# Nanobody design against a thioesterase domain-containing protein

Target, a thioesterase domain-containing protein: MIHLRKEVTPEYLNGLGKEFLPELLNVEIVSLEEGRLTGSMEISHFHMAPNGYLHAASIIALADTCCGYGTAAHLPEGALGFTTIELKSNHLSTQRDGKILCVSTAQHIGRTTQVWDAIVTSAETGKKIAMFRCTQMILWPKN

Starting nanobody, numbered sequentially along the chain: QVQLVESGGGLVQPGRSLRLSCAASGYSISDYTMAWYRQAPGKQRELVASILAGGSATYADSVKGRFTISRDNGKNTVYLQMNSLKPEDTAVYYCNVIWAYYWGQGTQVTVSS

The two are predicted to dock like this:
Amino acid sequence: MIHLRKEVTPEYLNGLGKEFLPELLNVEIVSLEEGRLTGSMEISHFHMAPNGYLHAASIIALADTCCGYGTAAHLPEGALGFTTIELKSNHLSTQRDGKILCVSTAQHIGRTTQVWDAIVTSAETGKKIAMFRCTQMILWPKN
Amino acid sequence: QVQLVESGGGLVQPGRSLRLSCAASGYSISDYTMAWYRQAPGKQRELVASILAGGSATYADSVKGRFTISRDNGKNTVYLQMNSLKPEDTAVYYCNVIWAYYWGQGTQVTVSS
Repeated sequence: MIHLRKEVTPEYLNGLGKEFLPELLNVEIVSLEEGRLTGSMEISHFHMAPNGYLHAASIIALADTCCGYGTAAHLPEGALGFTTIELKSNHLSTQRDGKILCVSTAQHIGRTTQVWDAIVTSAETGKKIAMFRCTQMILWPKN
Repeated sequence: QVQLVESGGGLVQPGRSLRLSCAASGYSISDYTMAWYRQAPGKQRELVASILAGGSATYADSVKGRFTISRDNGKNTVYLQMNSLKPEDTAVYYCNVIWAYYWGQGTQVTVSS
């Protein structure tokens, strides 16, 4: 049975993202528990598409990070890591400033794959911004 | 069986240098981000430095400019060169993949007058 790794905390995950895409895009991991992870993104000008909406890729970066870190926190003993093999995002609305939140939830935690959903909402209003799902392949030593 | 064996620690005076080694077996490090972590008594384990498969490295603010991580994929080994050591660097040092589940024994570094 695969459980939340006790050594993985929001502080640990935020440290891993330092000097990488999560830091660049203002992604912060807020909380982590069995099968569930919450992150946030403070919106800046650089998150926006030229048409004045949040760039879809900015929203995807938040959701993908929250799902990937969820997978990292629930890696089975002996695994070396994971890689994303599929993702899908449906964008339902936008936000131009302030903060958006992402809650990722595990739908399947197996030895060879994990499936995570994420819902992105406005921190200020609760309005649903996007729905997201990804599939992670778990990487094992070959020998 | 995956194993990571850290070595090269010791007792040194402030301002001195040490070079840590991490020999991996049971898998090839060549495709993975490798990292050094440290844990001081009573504190949580913290990331010190990481190195991508392609060789790019990142460092915790507390060690930038003093520590250098490197890798030798042919020897399946990761190194940490630690210069200008301070008492605050006293800890057990561990090496691992960035998404580590397994931890070795580590190697003790003690910096004191």

None of these binders has been made or tested, and all structures and binding effects are predictions.

## Tyrosine 27 to serine, tyrosine 102 to arginine

The Ser27/Arg102 variant is predicted to bind about as tightly as the running best, which is the starting design. In the binder's CDR1, serine loses the tyrosine's packing on target Leu80, although binder Val2 now reaches that leucine. In CDR3, Arg102 gives up contact with target Gly78 but forms a salt bridge with Glu77. Gains and losses may cancel, and neither replacement is kept.

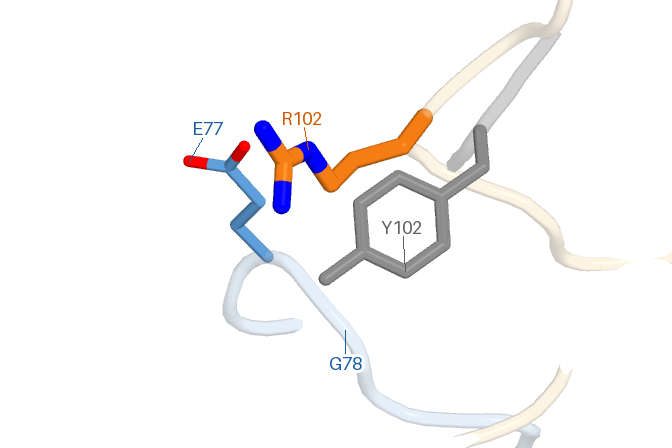
Tyrosine 102 to arginine near Glu77 and Gly78, with the old side chain gray, the new one orange and target residues blue. The close-ups each come from a single predicted structure, whose polar contacts are dashed; the text counts only contacts that most of the models share.

## Tyrosine 32 to glutamate, isoleucine 98 to tyrosine, tyrosine 102 to tryptophan

Flag on the Glu32/Tyr98/Trp102 variant: a large predicted affinity loss. Previously, binder Tyr32 lay against target Leu80, Ile98 against Leu16, and Tyr102 against Glu77 and Gly78. The variant has no reliable modelled position on the target, so its contacts cannot be read. A charge beside Leu80 could be costly, as could added bulk in CDR3. The starting design stays.

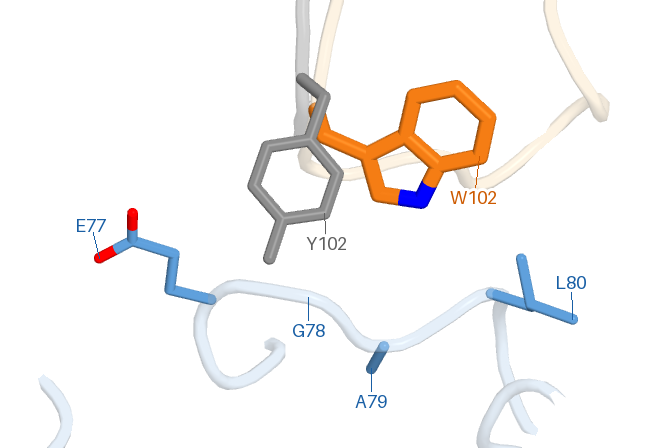
Tyrosine 102 to tryptophan, with target residues Glu77 through Leu80.

## Serine 28 to leucine, tyrosine 101 to glutamine

The predicted binding outcome for Leu28 with Gln101, compared with the running best, is a gain. Binder Tyr101 rested against target Arg5, Pro76 and Glu77. Glutamine instead hydrogen bonds to Arg5 and the backbone of Pro76 and Ala79, while touching Leu75. Its amide both donates and accepts hydrogen bonds, which suits this loop.

Binder Leu47 loses target Leu16, and binder Tyr102 loses Glu77. Position 28 has no lasting contact before or after, so glutamine is the likelier contributor, though it is not tested separately. Both replacements carry forward.

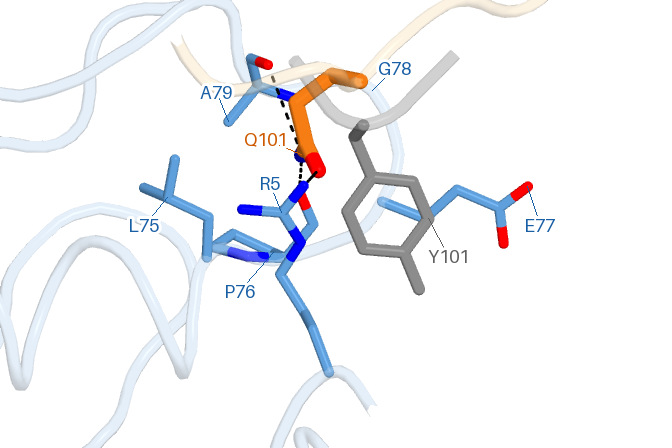
Tyrosine 101 to glutamine, with target Arg5 and Leu75 through Ala79.

## Valine 97 to alanine, glutamine 101 to phenylalanine

What Ala97 and Phe101 are expected to do to binding is weaken it. In CDR3, alanine loses valine's glancing contact with target Leu80. Phenylalanine lies against target Arg5, Pro76 and Glu77 and has a backbone bond to Ala79, but its ring cannot reproduce glutamine's side-chain hydrogen bonds.

Binder Ile98 also loses its backbone bond to target Tyr12, and Trp99 leaves Leu75. New contacts from binder Leu47 and Ala100 apparently fail to compensate. The running best is unchanged.

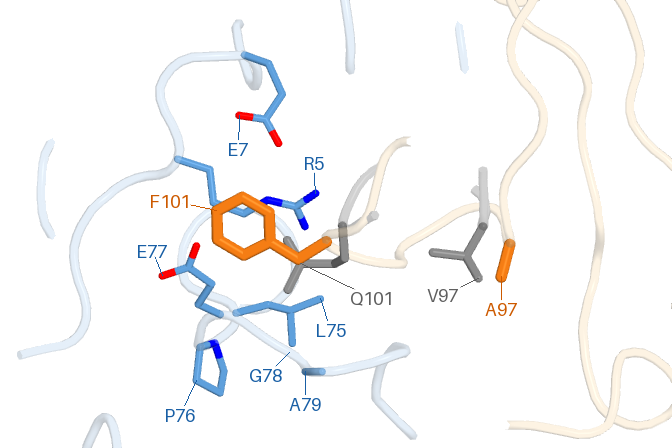
Glutamine 101 to phenylalanine and valine 97 to alanine, with target Arg5, Glu7 and Leu75 through Ala79.

## Tyrosine 32 to tryptophan, serine 50 to leucine, glutamine 101 to phenylalanine

The Trp32/Leu50/Phe101 variant on the target: a probable improvement in predicted binding. The binder's larger Trp32 ring keeps target Leu80 and reaches Leu139. In CDR2, Leu50 meets target Phe20, where serine had no stable contact. Phe101 trades glutamine's hydrogen bonds for packing against target Arg5, Glu7, Val8 and Tyr12, a different placement from the previous trial.

Binder Tyr102 gains a bond to the target's Ala79 backbone, while Trp99 loses Leu75 and Ala100 loses its bond to Arg5. Broader hydrophobic coverage plausibly explains the gain, and all three replacements are kept.

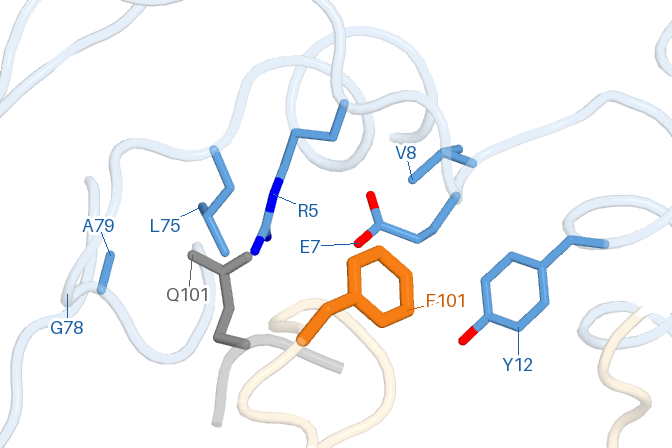
Glutamine 101 to phenylalanine, with target residues including Arg5, Glu7, Val8 and Tyr12.

## Leucine 50 to aspartate, isoleucine 98 to leucine, tyrosine 102 to isoleucine

Checked in silico, the Asp50/Leu98/Ile102 variant looks like a major downgrade. No dependable complex emerges, so any explanation rests on the old contacts. Aspartate puts a charge where binder Leu50 met target Phe20, Leu98 reshapes the side chain against Leu16, and Ile102 lacks tyrosine's hydroxyl near the Gly78 and Ala79 backbone. The variant is dropped.

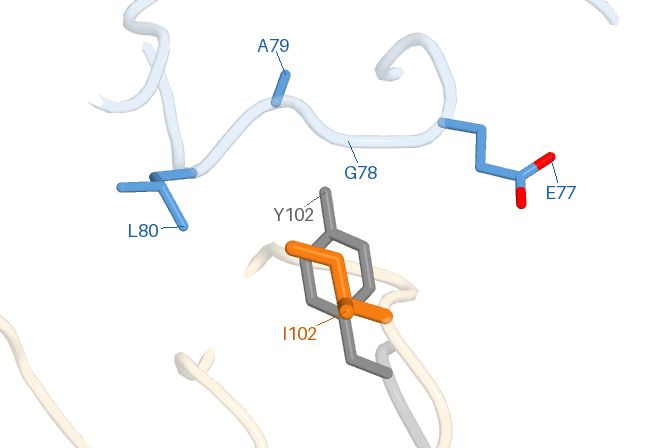
Tyrosine 102 to isoleucine, with target residues Glu77 through Leu80.

## Tryptophan 32 to tyrosine, phenylalanine 101 to tyrosine

The Tyr32/Tyr101 variant is predicted to bind less tightly than the running best. Binder Tyr32 holds target Leu80 but no longer reaches Leu139. Tyr101 keeps target Arg5 but leaves Glu7, Val8 and Tyr12 for Glu77, perhaps because its hydroxyl fits the former site poorly.

Binder Trp99 and Ala100 gain contacts, but Tyr102 loses its bonds to the target backbone. With Leu50 present in both designs, the result supports keeping Trp32 and Phe101 as a pair.

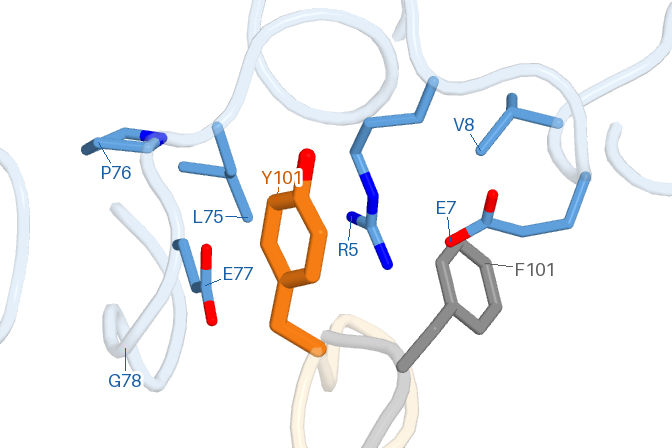
Phenylalanine 101 to tyrosine, with target residues including Arg5, Glu7, Val8 and Glu77.

## Glycine 26 to tyrosine, tyrosine 27 to valine

Flag on the Tyr26/Val27 variant: a possible loss of predicted affinity. Binder Tyr26 only grazes target Pro141 and Lys142, as glycine did, and the short Val27 hardly reaches Leu80. Moving the ring one position along CDR1 thus appears to sacrifice packing for nothing. Binder Trp99 and Tyr102 also lose hydrogen bonds to target Arg5 and Ala79, respectively. Neither replacement is kept.

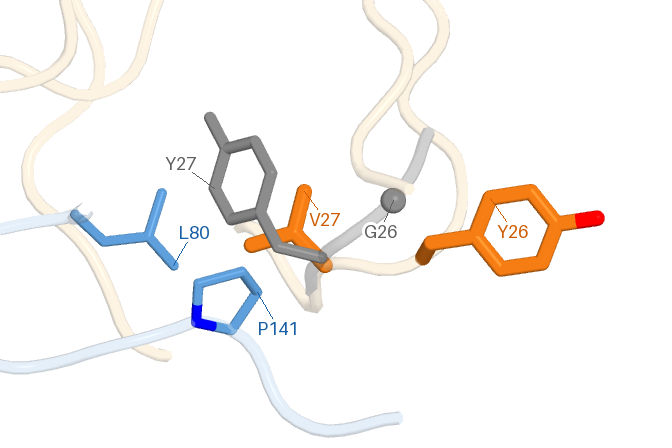
Glycine 26 to tyrosine and tyrosine 27 to valine, with target Leu80 and Pro141.

## Tryptophan 32 to valine, isoleucine 98 to leucine

Against the running best, the computed binding outcome for Val32 with Leu98 is a large loss. Binder Val32 loses target Leu139 and only brushes Leu80. Leu98 still contacts target Leu16 but lacks the backbone bond to Tyr12. Both side chains remain hydrophobic, which suggests that size and shape matter here too. The running best stands.

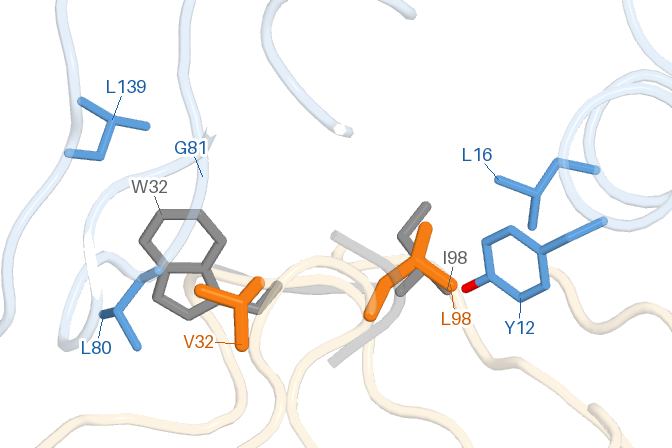
Isoleucine 98 to leucine and tryptophan 32 to valine, with target Tyr12, Leu16, Leu80, Gly81 and Leu139.

## Isoleucine 98 to phenylalanine, phenylalanine 101 to tryptophan

Phe98 and Trp101 together are predicted to weaken binding greatly. Both binder residues keep their packing partners: target Leu16 for the first, and Arg5, Glu7, Val8 and Tyr12 for the second. However, position 98 loses its backbone bond to Tyr12, and binder Trp99 and Tyr102 lose their bonds to Arg5 and Ala79. The larger rings may push CDR3 out of hydrogen-bonding position. Both are discarded.

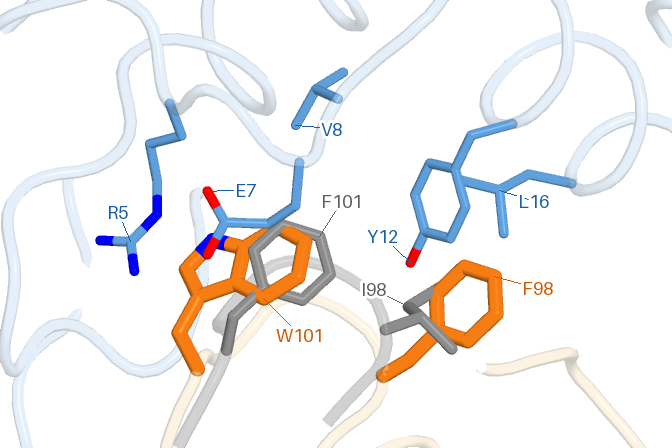
Phenylalanine 101 to tryptophan and isoleucine 98 to phenylalanine, with target Arg5, Glu7, Val8, Tyr12 and Leu16.

## Threonine 58 to serine, phenylalanine 101 to leucine

The Ser58/Leu101 variant on the target: a probable impairment of modelled binding. In CDR2, serine keeps target Phe20 and swaps packing on Glu19 for a hydrogen bond. Binder Leu101 retains only target Arg5, losing Glu7, Val8 and Tyr12. That reduced coverage is the more apparent cost, and the running best stays.

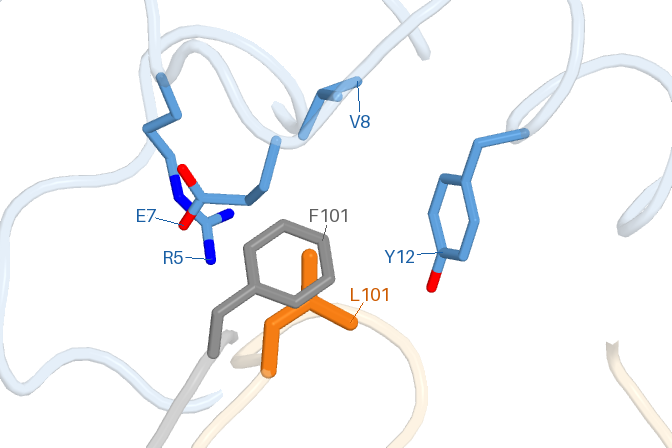
Phenylalanine 101 to leucine, with target Arg5, Glu7, Val8 and Tyr12.

## Valine 97 to alanine, tyrosine 102 to glutamine

Checked computationally, the Ala97/Gln102 variant looks like a major upgrade. Binder Ala97 skims target Leu80, as valine did. Gln102 exchanges tyrosine's bonds to the target's Gly78 and Ala79 backbone for packing and a hydrogen bond with Glu77, a natural partner for an amide.

CDR1 also engages the target's C-terminal tail: binder Tyr27 meets Pro141, while Leu28 bonds backbone to backbone with Lys142 and rests against Asn143. Binder Trp99 loses target Gly81 and Phe82. The gain may partly reflect this wider rearrangement, and neither replacement can be credited alone. Both carry forward.

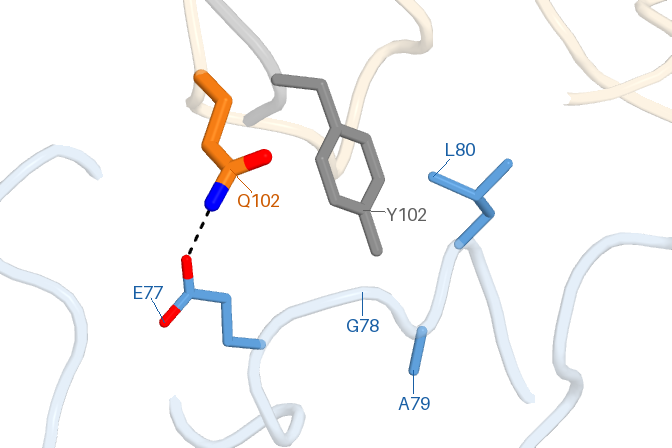
Tyrosine 102 to glutamine, with target residues Glu77 through Leu80.

## Tyrosine 27 to alanine, phenylalanine 101 to valine

The Ala27/Val101 variant is expected to bind far less tightly than the running best. Binder Ala27 loses target Leu80 and Pro141 and merely grazes Lys142, while Val101 keeps only Arg5. Binder Leu28 releases the tail and Trp32 loses Leu139, although Trp99 regains Phe82. Removing both rings seems to loosen both sides of the interface. Neither replacement is kept.

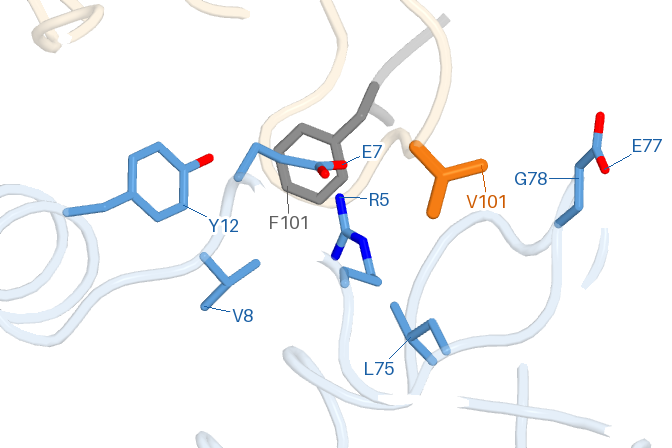
Phenylalanine 101 to valine, with target residues including Arg5, Glu7, Val8 and Tyr12.

## Leucine 52 to tyrosine, phenylalanine 101 to leucine

Flag on the Tyr52/Leu101 variant: a steep predicted drop in affinity. Its placement on the target is too uncertain to give contacts. Tyrosine might crowd target Phe20, where binder Leu52 sat, and Leu101 covered less than phenylalanine in an earlier trial. The running best is retained.

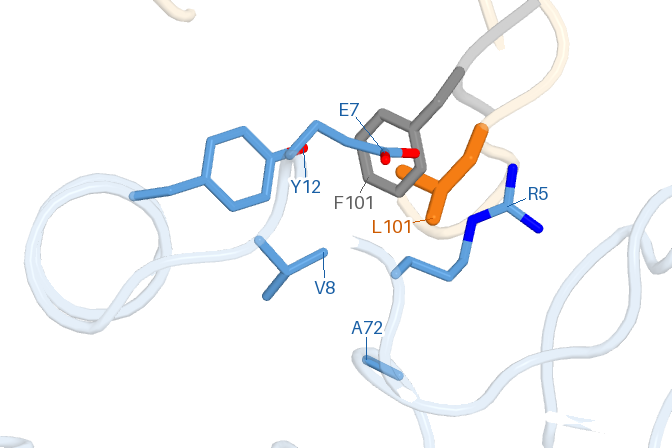
Phenylalanine 101 to leucine, with target Arg5, Glu7, Val8, Tyr12 and Ala72.

## Tyrosine 27 to leucine, isoleucine 98 to tyrosine

The expected binding outcome for Leu27 with Tyr98, relative to the running best, is a large loss. Binder Leu27 keeps target Leu80 but loses Pro141, while Leu28 leaves the tail and Trp32 leaves Trp140. Tyr98 stays against target Leu16 and bonds to its backbone, but the bond to Tyr12 disappears. Added packing from binder Val2 and Trp99 evidently falls short, and the variant is dropped.

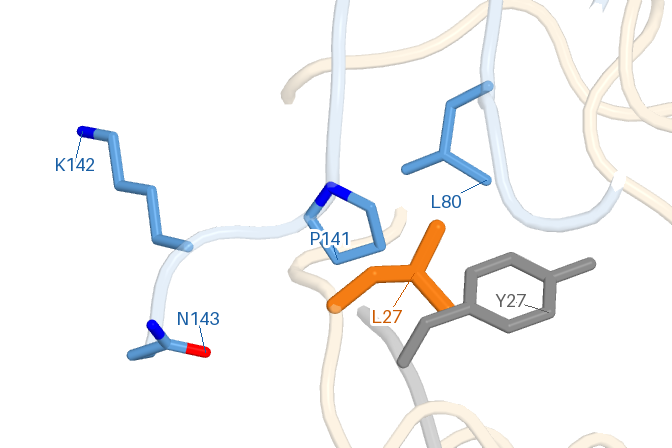
Tyrosine 27 to leucine, with target Leu80, Pro141, Lys142 and Asn143.

## The overall best design

The Ala97/Gln102 variant is the overall best, with a confidently modelled interface and much stronger predicted binding than the start. Its accumulated replacements are Leu28, Trp32, Leu50, Ala97, Phe101 and Gln102.

Final sequence: QVQLVESGGGLVQPGRSLRLSCAASGYLISDWTMAWYRQAPGKQRELVALILAGGSATYADSVKGRFTISRDNGKNTVYLQMNSLKPEDTAVYYCNAIWAFQWGQGTQVTVSS

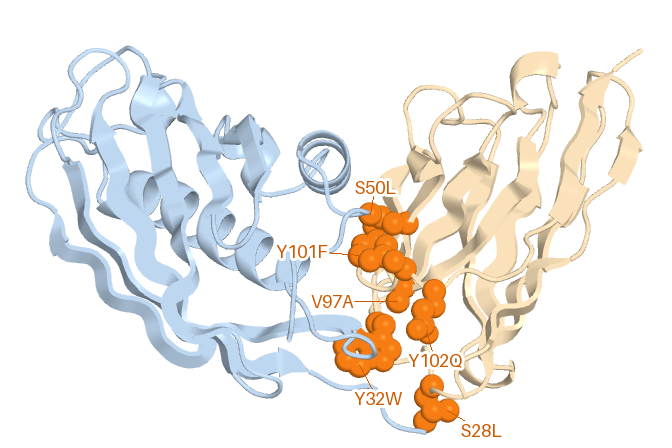
The final complex, with the target pale blue, the binder pale orange and side chains that differ from the start as orange spheres.

## What the predictions favor for this target

The predictions favor a hydrophobic CDR3 center. Binder Ile98 meets target Leu16 and bonds through its backbone to Tyr12. Trp99, never varied, contacts Tyr12, Leu13, Leu16, Ala72, Leu75 and Leu80. Beside them, phenylalanine at 101 covers target Arg5, Glu7, Val8 and Tyr12, and polar glutamine at 102 pairs with Glu77.

In CDR1, the preference is for aromatic Tyr27 and Trp32 over target Leu80 and the Leu139 to Pro141 stretch, with Leu28's backbone holding Lys142. In CDR2, Leu50, Leu52 and Thr58 gather around target Phe20. The unvaried framework adds a hydrogen bond from Tyr37 to target Tyr12, and salt bridges from Asp61 to Lys18 and Lys64 to Glu19.

The predictions argue against replacing Ile98, since every such variant fares far worse. They also disfavor smaller side chains at 32, aliphatic ones at 101, acidic ones at 32 or 50, and removing Tyr27 once it contacts the tail. Every trial combines replacements, so these preferences are inferences from the overall pattern.